Researcher: The target is a GMP phosphodiesterase delta subunit domain-containing protein from Euteleosteomorpha.

Target sequence: MSLWYLCKPEDNIYSIDFIRFKIRDLETGTVLFEIAKPPHSEDDEENREGDASAGRFVRYQFTPAFLRLRTVGATVEFTVGNRPLNNFRMIERHYFRDHLLKSFDFDFGFCIPNSRNTCEHIYEFPQLSESLIRQMVECPYETRSDSFYFVDNRLVMHNKADYAYNGGQ

Starting minibinder: NDEPGEVPLFAAEIKNDEKGIELKILLVENGRARVRLEIVRVLDGKQKRMVQRAAASQLTPEIRRQLRPYFDRLIRLFRAAQ

In silico complex, binder last:
Amino acid sequence: MSLWYLCKPEDNIYSIDFIRFKIRDLETGTVLFEIAKPPHSEDDEENREGDASAGRFVRYQFTPAFLRLRTVGATVEFTVGNRPLNNFRMIERHYFRDHLLKSFDFDFGFCIPNSRNTCEHIYEFPQLSESLIRQMVECPYETRSDSFYFVDNRLVMHNKADYAYNGGQ
Amino acid sequence: NDEPGEVPLFAAEIKNDEKGIELKILLVENGRARVRLEIVRVLDGKQKRMVQRAAASQLTPEIRRQLRPYFDRLIRLFRAAQ
Repeated sequence: MSLWYLCKPEDNIYSIDFIRFKIRDLETGTVLFEIAKPPHSEDDEENREGDASAGRFVRYQFTPAFLRLRTVGATVEFTVGNRPLNNFRMIERHYFRDHLLKSFDFDFGFCIPNSRNTCEHIYEFPQLSESLIRQMVECPYETRSDSFYFVDNRLVMHNKADYAYNGGQ
Repeated sequence: NDEPGEVPLFAAEIKNDEKGIELKILLVENGRARVRLEIVRVLDGKQKRMVQRAAASQLTPEIRRQLRPYFDRLIRLFRAAQ
């Protein structure tokens, strides 16, 4: 797992802006999580200082049953700026502590300038041992992920998340 | 190529067979047109659907030339996997 952000917010020269994210169980169709960006963009208040990671971290809380899912669909909705995106792709790695659980690699392909885009990625979950599931439930926020976004093989965005699976307790 | 009055981005509609794949590009209409591309199934099962919406003004000849090989490649990959 990366301890630091490997790129700056300013490296997002394509103005990729994620505006909605939804997770659903692909076997049942049940929506497990959904968030959308507020309809207006707040211009800043200059009261934030040194917070270079603002907006690039998410904390999730799911129930233990989440770890037993087989496939999950993650729907992302995003806009892009004036520059066409060529070879847009994402690599996402999930860890429990220092142990790599799974690596995902998704291609978005080409994005038309100033387009609004919706894509659903299929996450196939690894089969976890009962012992590991118990540890992940008992150790909230020690499961973490890094999402790396590339355009033409250049890293332009880096997002982080952590996860708890003790919800509903 | 040199058809007068024709504005279309190349559209390759493969098929709508109920479980099907739909690849659509909407034509420009009075400056409010948008390009809609929908890829319901991909060969490796990693991506279920992708839709892009853009104003017609973004479909310059240069952008159309960049889109065409990408769509052609996706269509070929889909046909090979059937």

Modeller: Every structure and binding outcome here is computed, not measured.

Researcher: The first candidate makes binder mutations K46R and Q52L in strand 4 and L59A in a loop. The starting design, our template, has no reliable pose to read contacts from. Is predicted binding lost?

Modeller: Yes, it declines. The pose stays uncertain, so contacts offer no explanation.

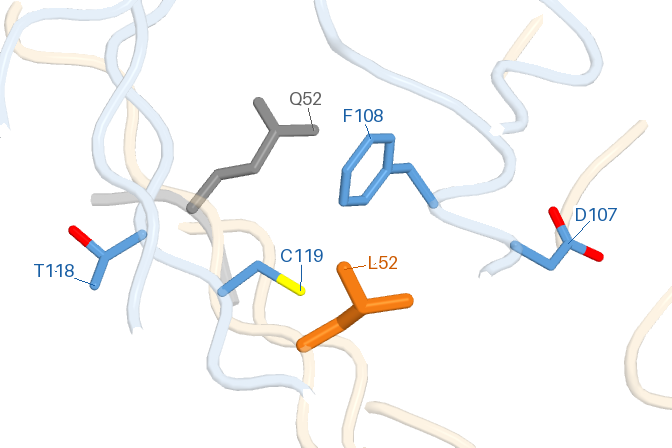
Q52L near target D107, F108, T118 and C119, with old side chains gray, new ones orange and target residues blue. In every panel, a dashed line is a polar contact in that particular model; the description keeps to bonds found in a majority of the models.

Researcher: Choose one label for loop mutations G45V and L59M with V51Q in strand 4: beneficial, detrimental or neutral.

Modeller: Detrimental, as predicted, and still without a dependable pose. Losing a flexible glycine or a strand-favoring valine might strain the fold.

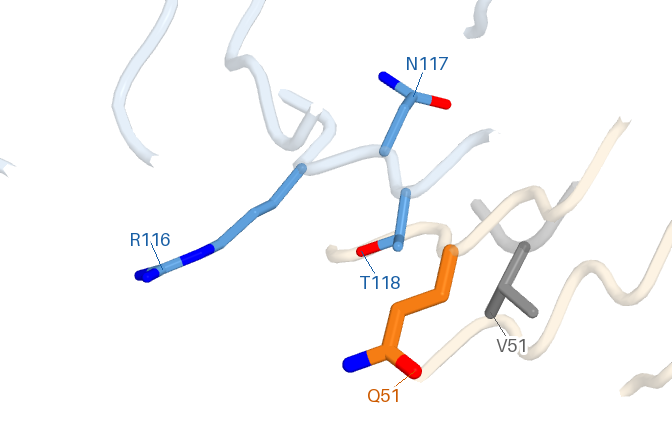
V51Q near target R116, N117 and T118.

Researcher: Tell me if R49E and R53L in strand 4, with L67H in helix 1, compromise binding.

Modeller: Yes, predicted binding is compromised. No trustworthy interface emerges to show why.

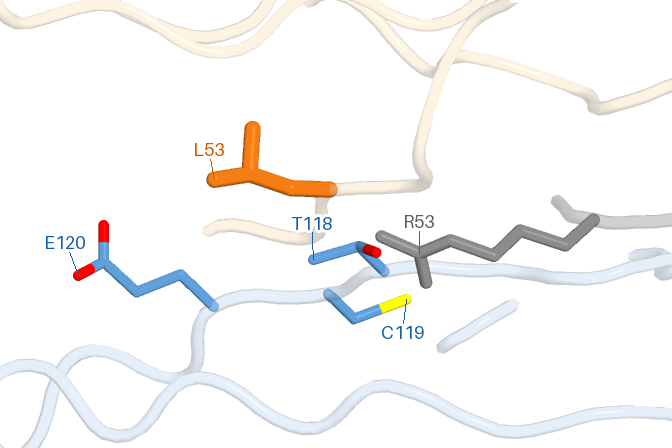
R53L near target T118, C119 and E120.

Researcher: Assess whether A54N in strand 4 and Y70I in the helix damage binding.

Modeller: They do; modelled binding suffers. The placement remains unresolved, and the template stays.

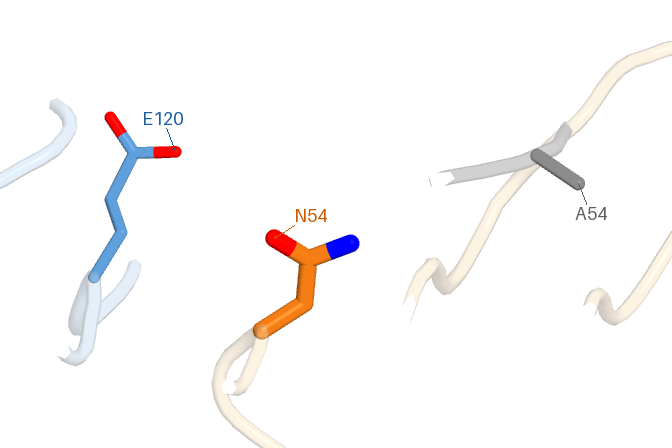
A54N near target E120.

Researcher: Which way do V35W in strand 3 and P69A in the helix shift affinity?

Modeller: Upward; predicted affinity rises sharply, and this becomes the template. A credible pose appears, with binder strand 4 pairing along a target strand. W35 rests against target I112. A69 makes no lasting contact, but removing proline may steady the helix. Neither mutation is isolated.

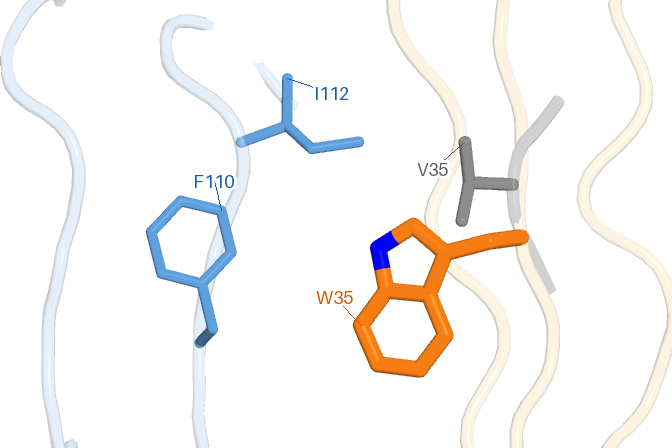
V35W near target F110 and I112.

Researcher: Next are K46Y, V51F and A54L, all in strand 4. K46 grazes target D105 and I122, V51 pairs backbones with T118, and A54 lies against I112 and S115. Is predicted binding lost?

Modeller: Yes, it declines steeply, and the pose becomes unreliable. Three bulky replacements may crowd the paired strands.

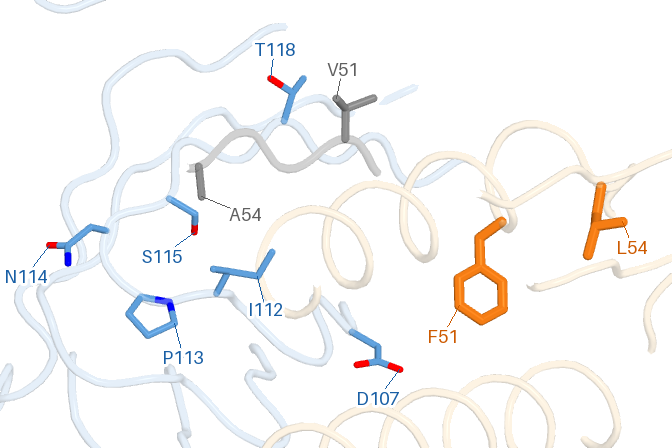
A54L and V51F overlaid on the earlier pose, near target I112, S115 and T118.

Researcher: Choose a label for M50Y, Q52K and A54S. M50 nestles against target F108, N117 and C119. Q52 hydrogen-bonds to the F110 and I112 backbone and touches C111, I112 and N117. A54 sits as before.

Modeller: Strongly detrimental in the prediction. Y50 retains only C119, K52 bonds to the F108 and F110 backbone, and S54 bonds to N117. The strand slips by two residues, pairing binder V51 with target E120. Perhaps tyrosine fits poorly where flexible methionine did.

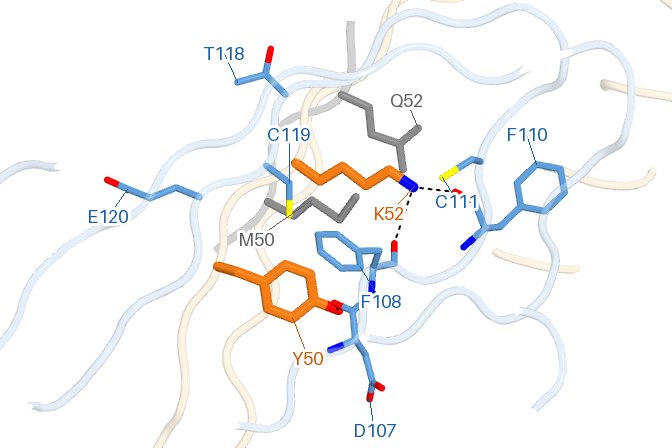
Q52K and M50Y near target F108, F110 and C119.

Researcher: Tell me if R49Y and Q52M compromise binding. R49 pairs backbones with target E120, and Q52 has those same contacts.

Modeller: No, predicted binding is intact, and the template stays. Y49 keeps the pairing and leans on T118 and E120. M52 loses the hydrogen bonds but still touches C111 and I112. New packing may offset the losses.

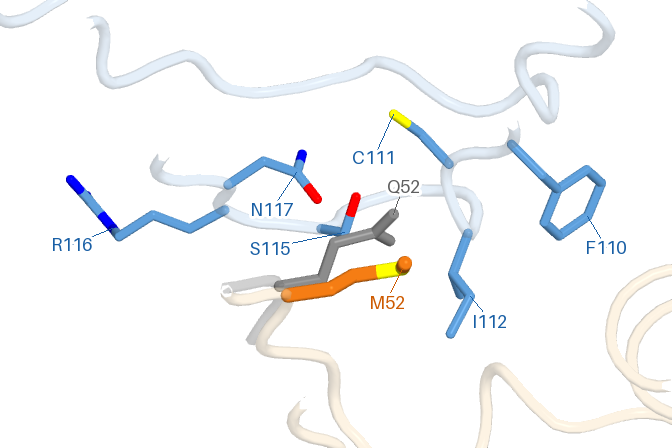
Q52M near target F110, C111, I112 and N117.

Researcher: Assess whether A33G and K48M damage binding. A33, in strand 3, has no consistent contact. K48, in strand 4, salt-bridges target D107, bonds to its backbone and touches H121.

Modeller: They don't; predicted binding improves greatly, giving a new template. M48 lies against C119 and H121, while binder R41 takes over D107. Methionine plausibly suits that partly nonpolar patch, though G33, still out of contact, could contribute indirectly.

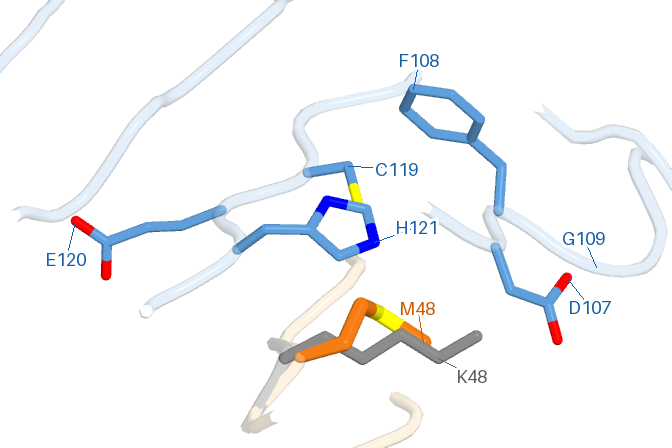
K48M near target D107, C119 and H121.

Researcher: Which way do Q52S and R53W shift affinity? Q52 still bonds to the target's F110 and I112 backbone, and R53 pairs backbones with R116.

Modeller: Neither direction; predicted affinity is about unchanged, so neither is kept. S52 bonds to N117 instead. W53 preserves the pairing, which needs no particular side-chain group.

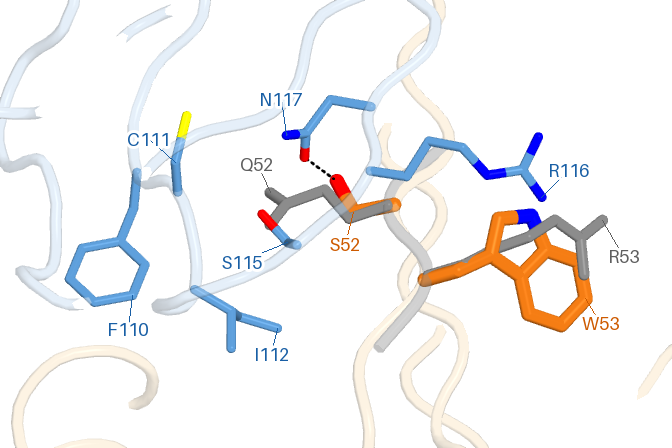
Q52S and R53W near target F110, I112, R116 and N117.

Researcher: In the helix, Q66 touches target F110, and Y70 covers G109 and F110. Is predicted binding lost with Q66M and Y70I?

Modeller: No, it's preserved, and the template stays. M66 adds P84 while I70 gives up G109. Both still meet F110, which seems to accept varied nonpolar partners.

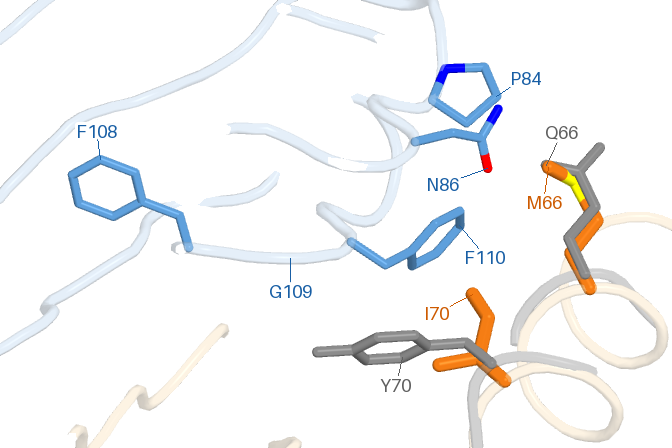
Q66M and Y70I near target P84, G109 and F110.

Researcher: Choose a label for R49Y, A54N and Q66L. These binder residues currently meet target E120, S115 and F110, respectively.

Modeller: Neutral, by prediction, so none carries forward. Y49 keeps its backbone pairing, N54 only brushes N114, and L66 reaches P84 and F110. Binder Q58 loses P113 and N114, so gains and losses may cancel.

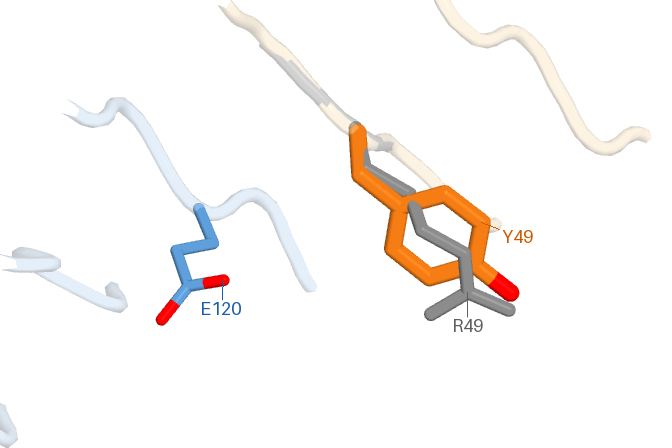
R49Y near target E120.

Researcher: Tell me if R41E and I63S compromise binding. R41, in strand 3, salt-bridges target D107. I63, in the helix, sits against P84, I112 and P113.

Modeller: No, modelled binding is intact, though the template stays. E41 leaves D107, and S63 scarcely reaches I112 and P113. Apparently neither original contact is essential; a new backbone bond from binder A55 to target N114 may compensate.

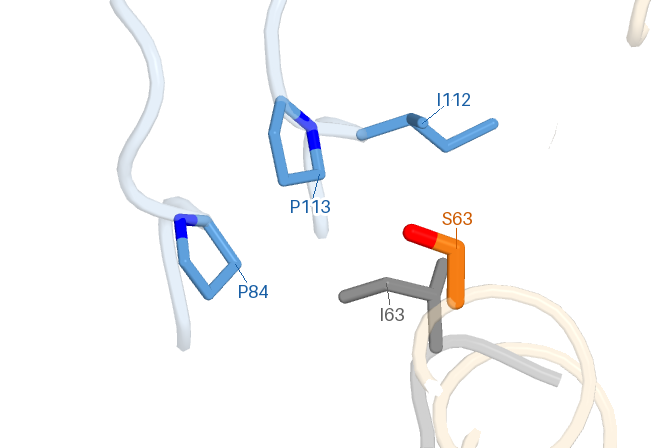
I63S near target P84, I112 and P113.

Researcher: Assess whether G31A, W35V and R53K damage binding. G31, in a loop, has no stable contact, W35 rests on target I112, and R53 pairs with R116.

Modeller: They don't; predicted binding improves, and this becomes the template. A31 and V35 make no persistent contact, and K53 keeps the pairing. Binder L37 now meets I112, and I63 reaches F110, perhaps a better fit. Tryptophan is dispensable here, which hints that P69A mattered earlier.

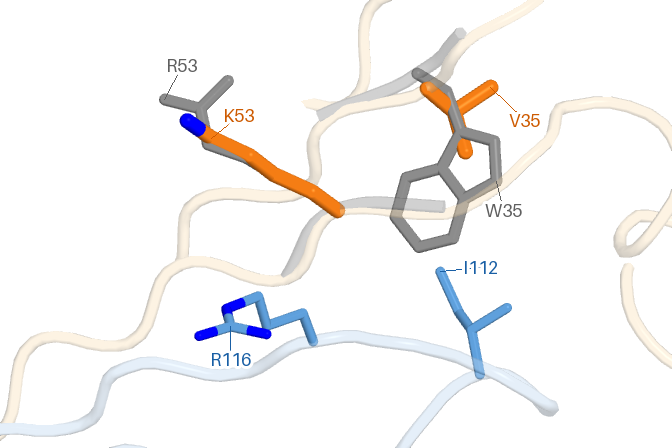
R53K and W35V near target I112 and R116.

Researcher: Which way do R41K and R49N shift affinity? R41 holds target D107 by a salt bridge, packing and a bond to its backbone; R49 pairs with E120.

Modeller: Neither direction; predicted affinity holds, and the template stays. K41 keeps only the salt bridge, and N49 still pairs with E120, probably all that position needs to do.

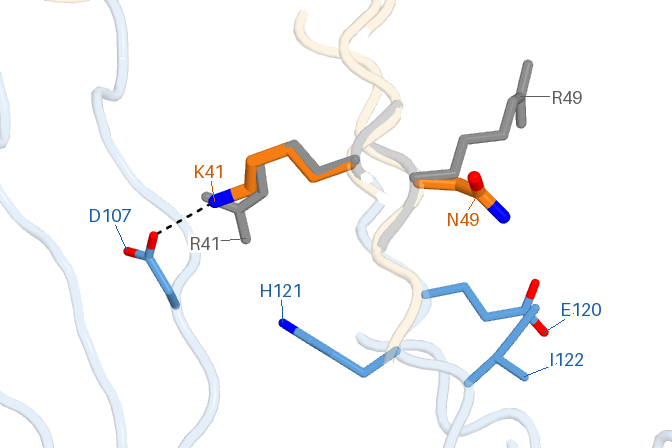
R49N and R41K near target D107 and E120.

Researcher: Which design is best overall?

Modeller: The one carrying G31A, A33G, K48M, R53K and P69A, with a confident interface and far better predicted binding than the start.

Final sequence: NDEPGEVPLFAAEIKNDEKGIELKILLVENARGRVRLEIVRVLDGKQMRMVQKAAASQLTPEIRRQLRAYFDRLIRLFRAAQ

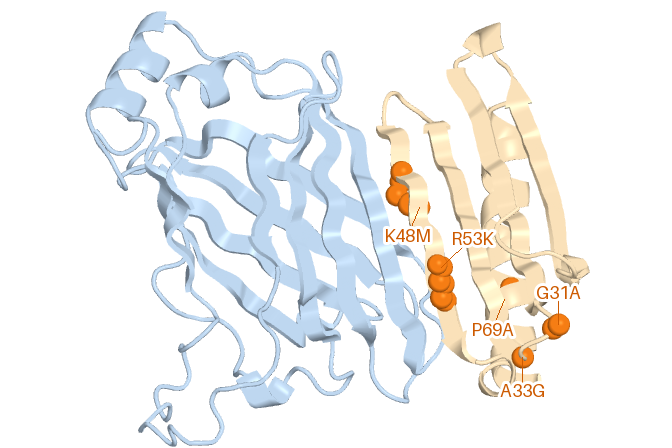
The final complex, target pale blue and binder pale orange, with side chains changed from the start as orange spheres.

Researcher: What does this target want from a binder?

Modeller: The predictions favor a paired strand, with binder positions 47, 49, 51 and 53 bonding through their backbones to target I122, E120, T118 and R116. Side chains at 49 and 53 can vary widely. Between them, methionine at 48 suits C119 and H121, and methionine at 50 suits F78, F108 and C119. Position 52 accepts glutamine, methionine or serine.

They also favor nonpolar cover for target F110 and I112, from binder L37, L59, I63, L67 and Y70, with a helix free of proline at 69. A positive residue at 41 complements D107 but appears optional. Avoid the combinations that put large side chains at 46, 51 and 54, or tyrosine at 50 with lysine at 52 and serine at 54, which lose or shift the modelled pose.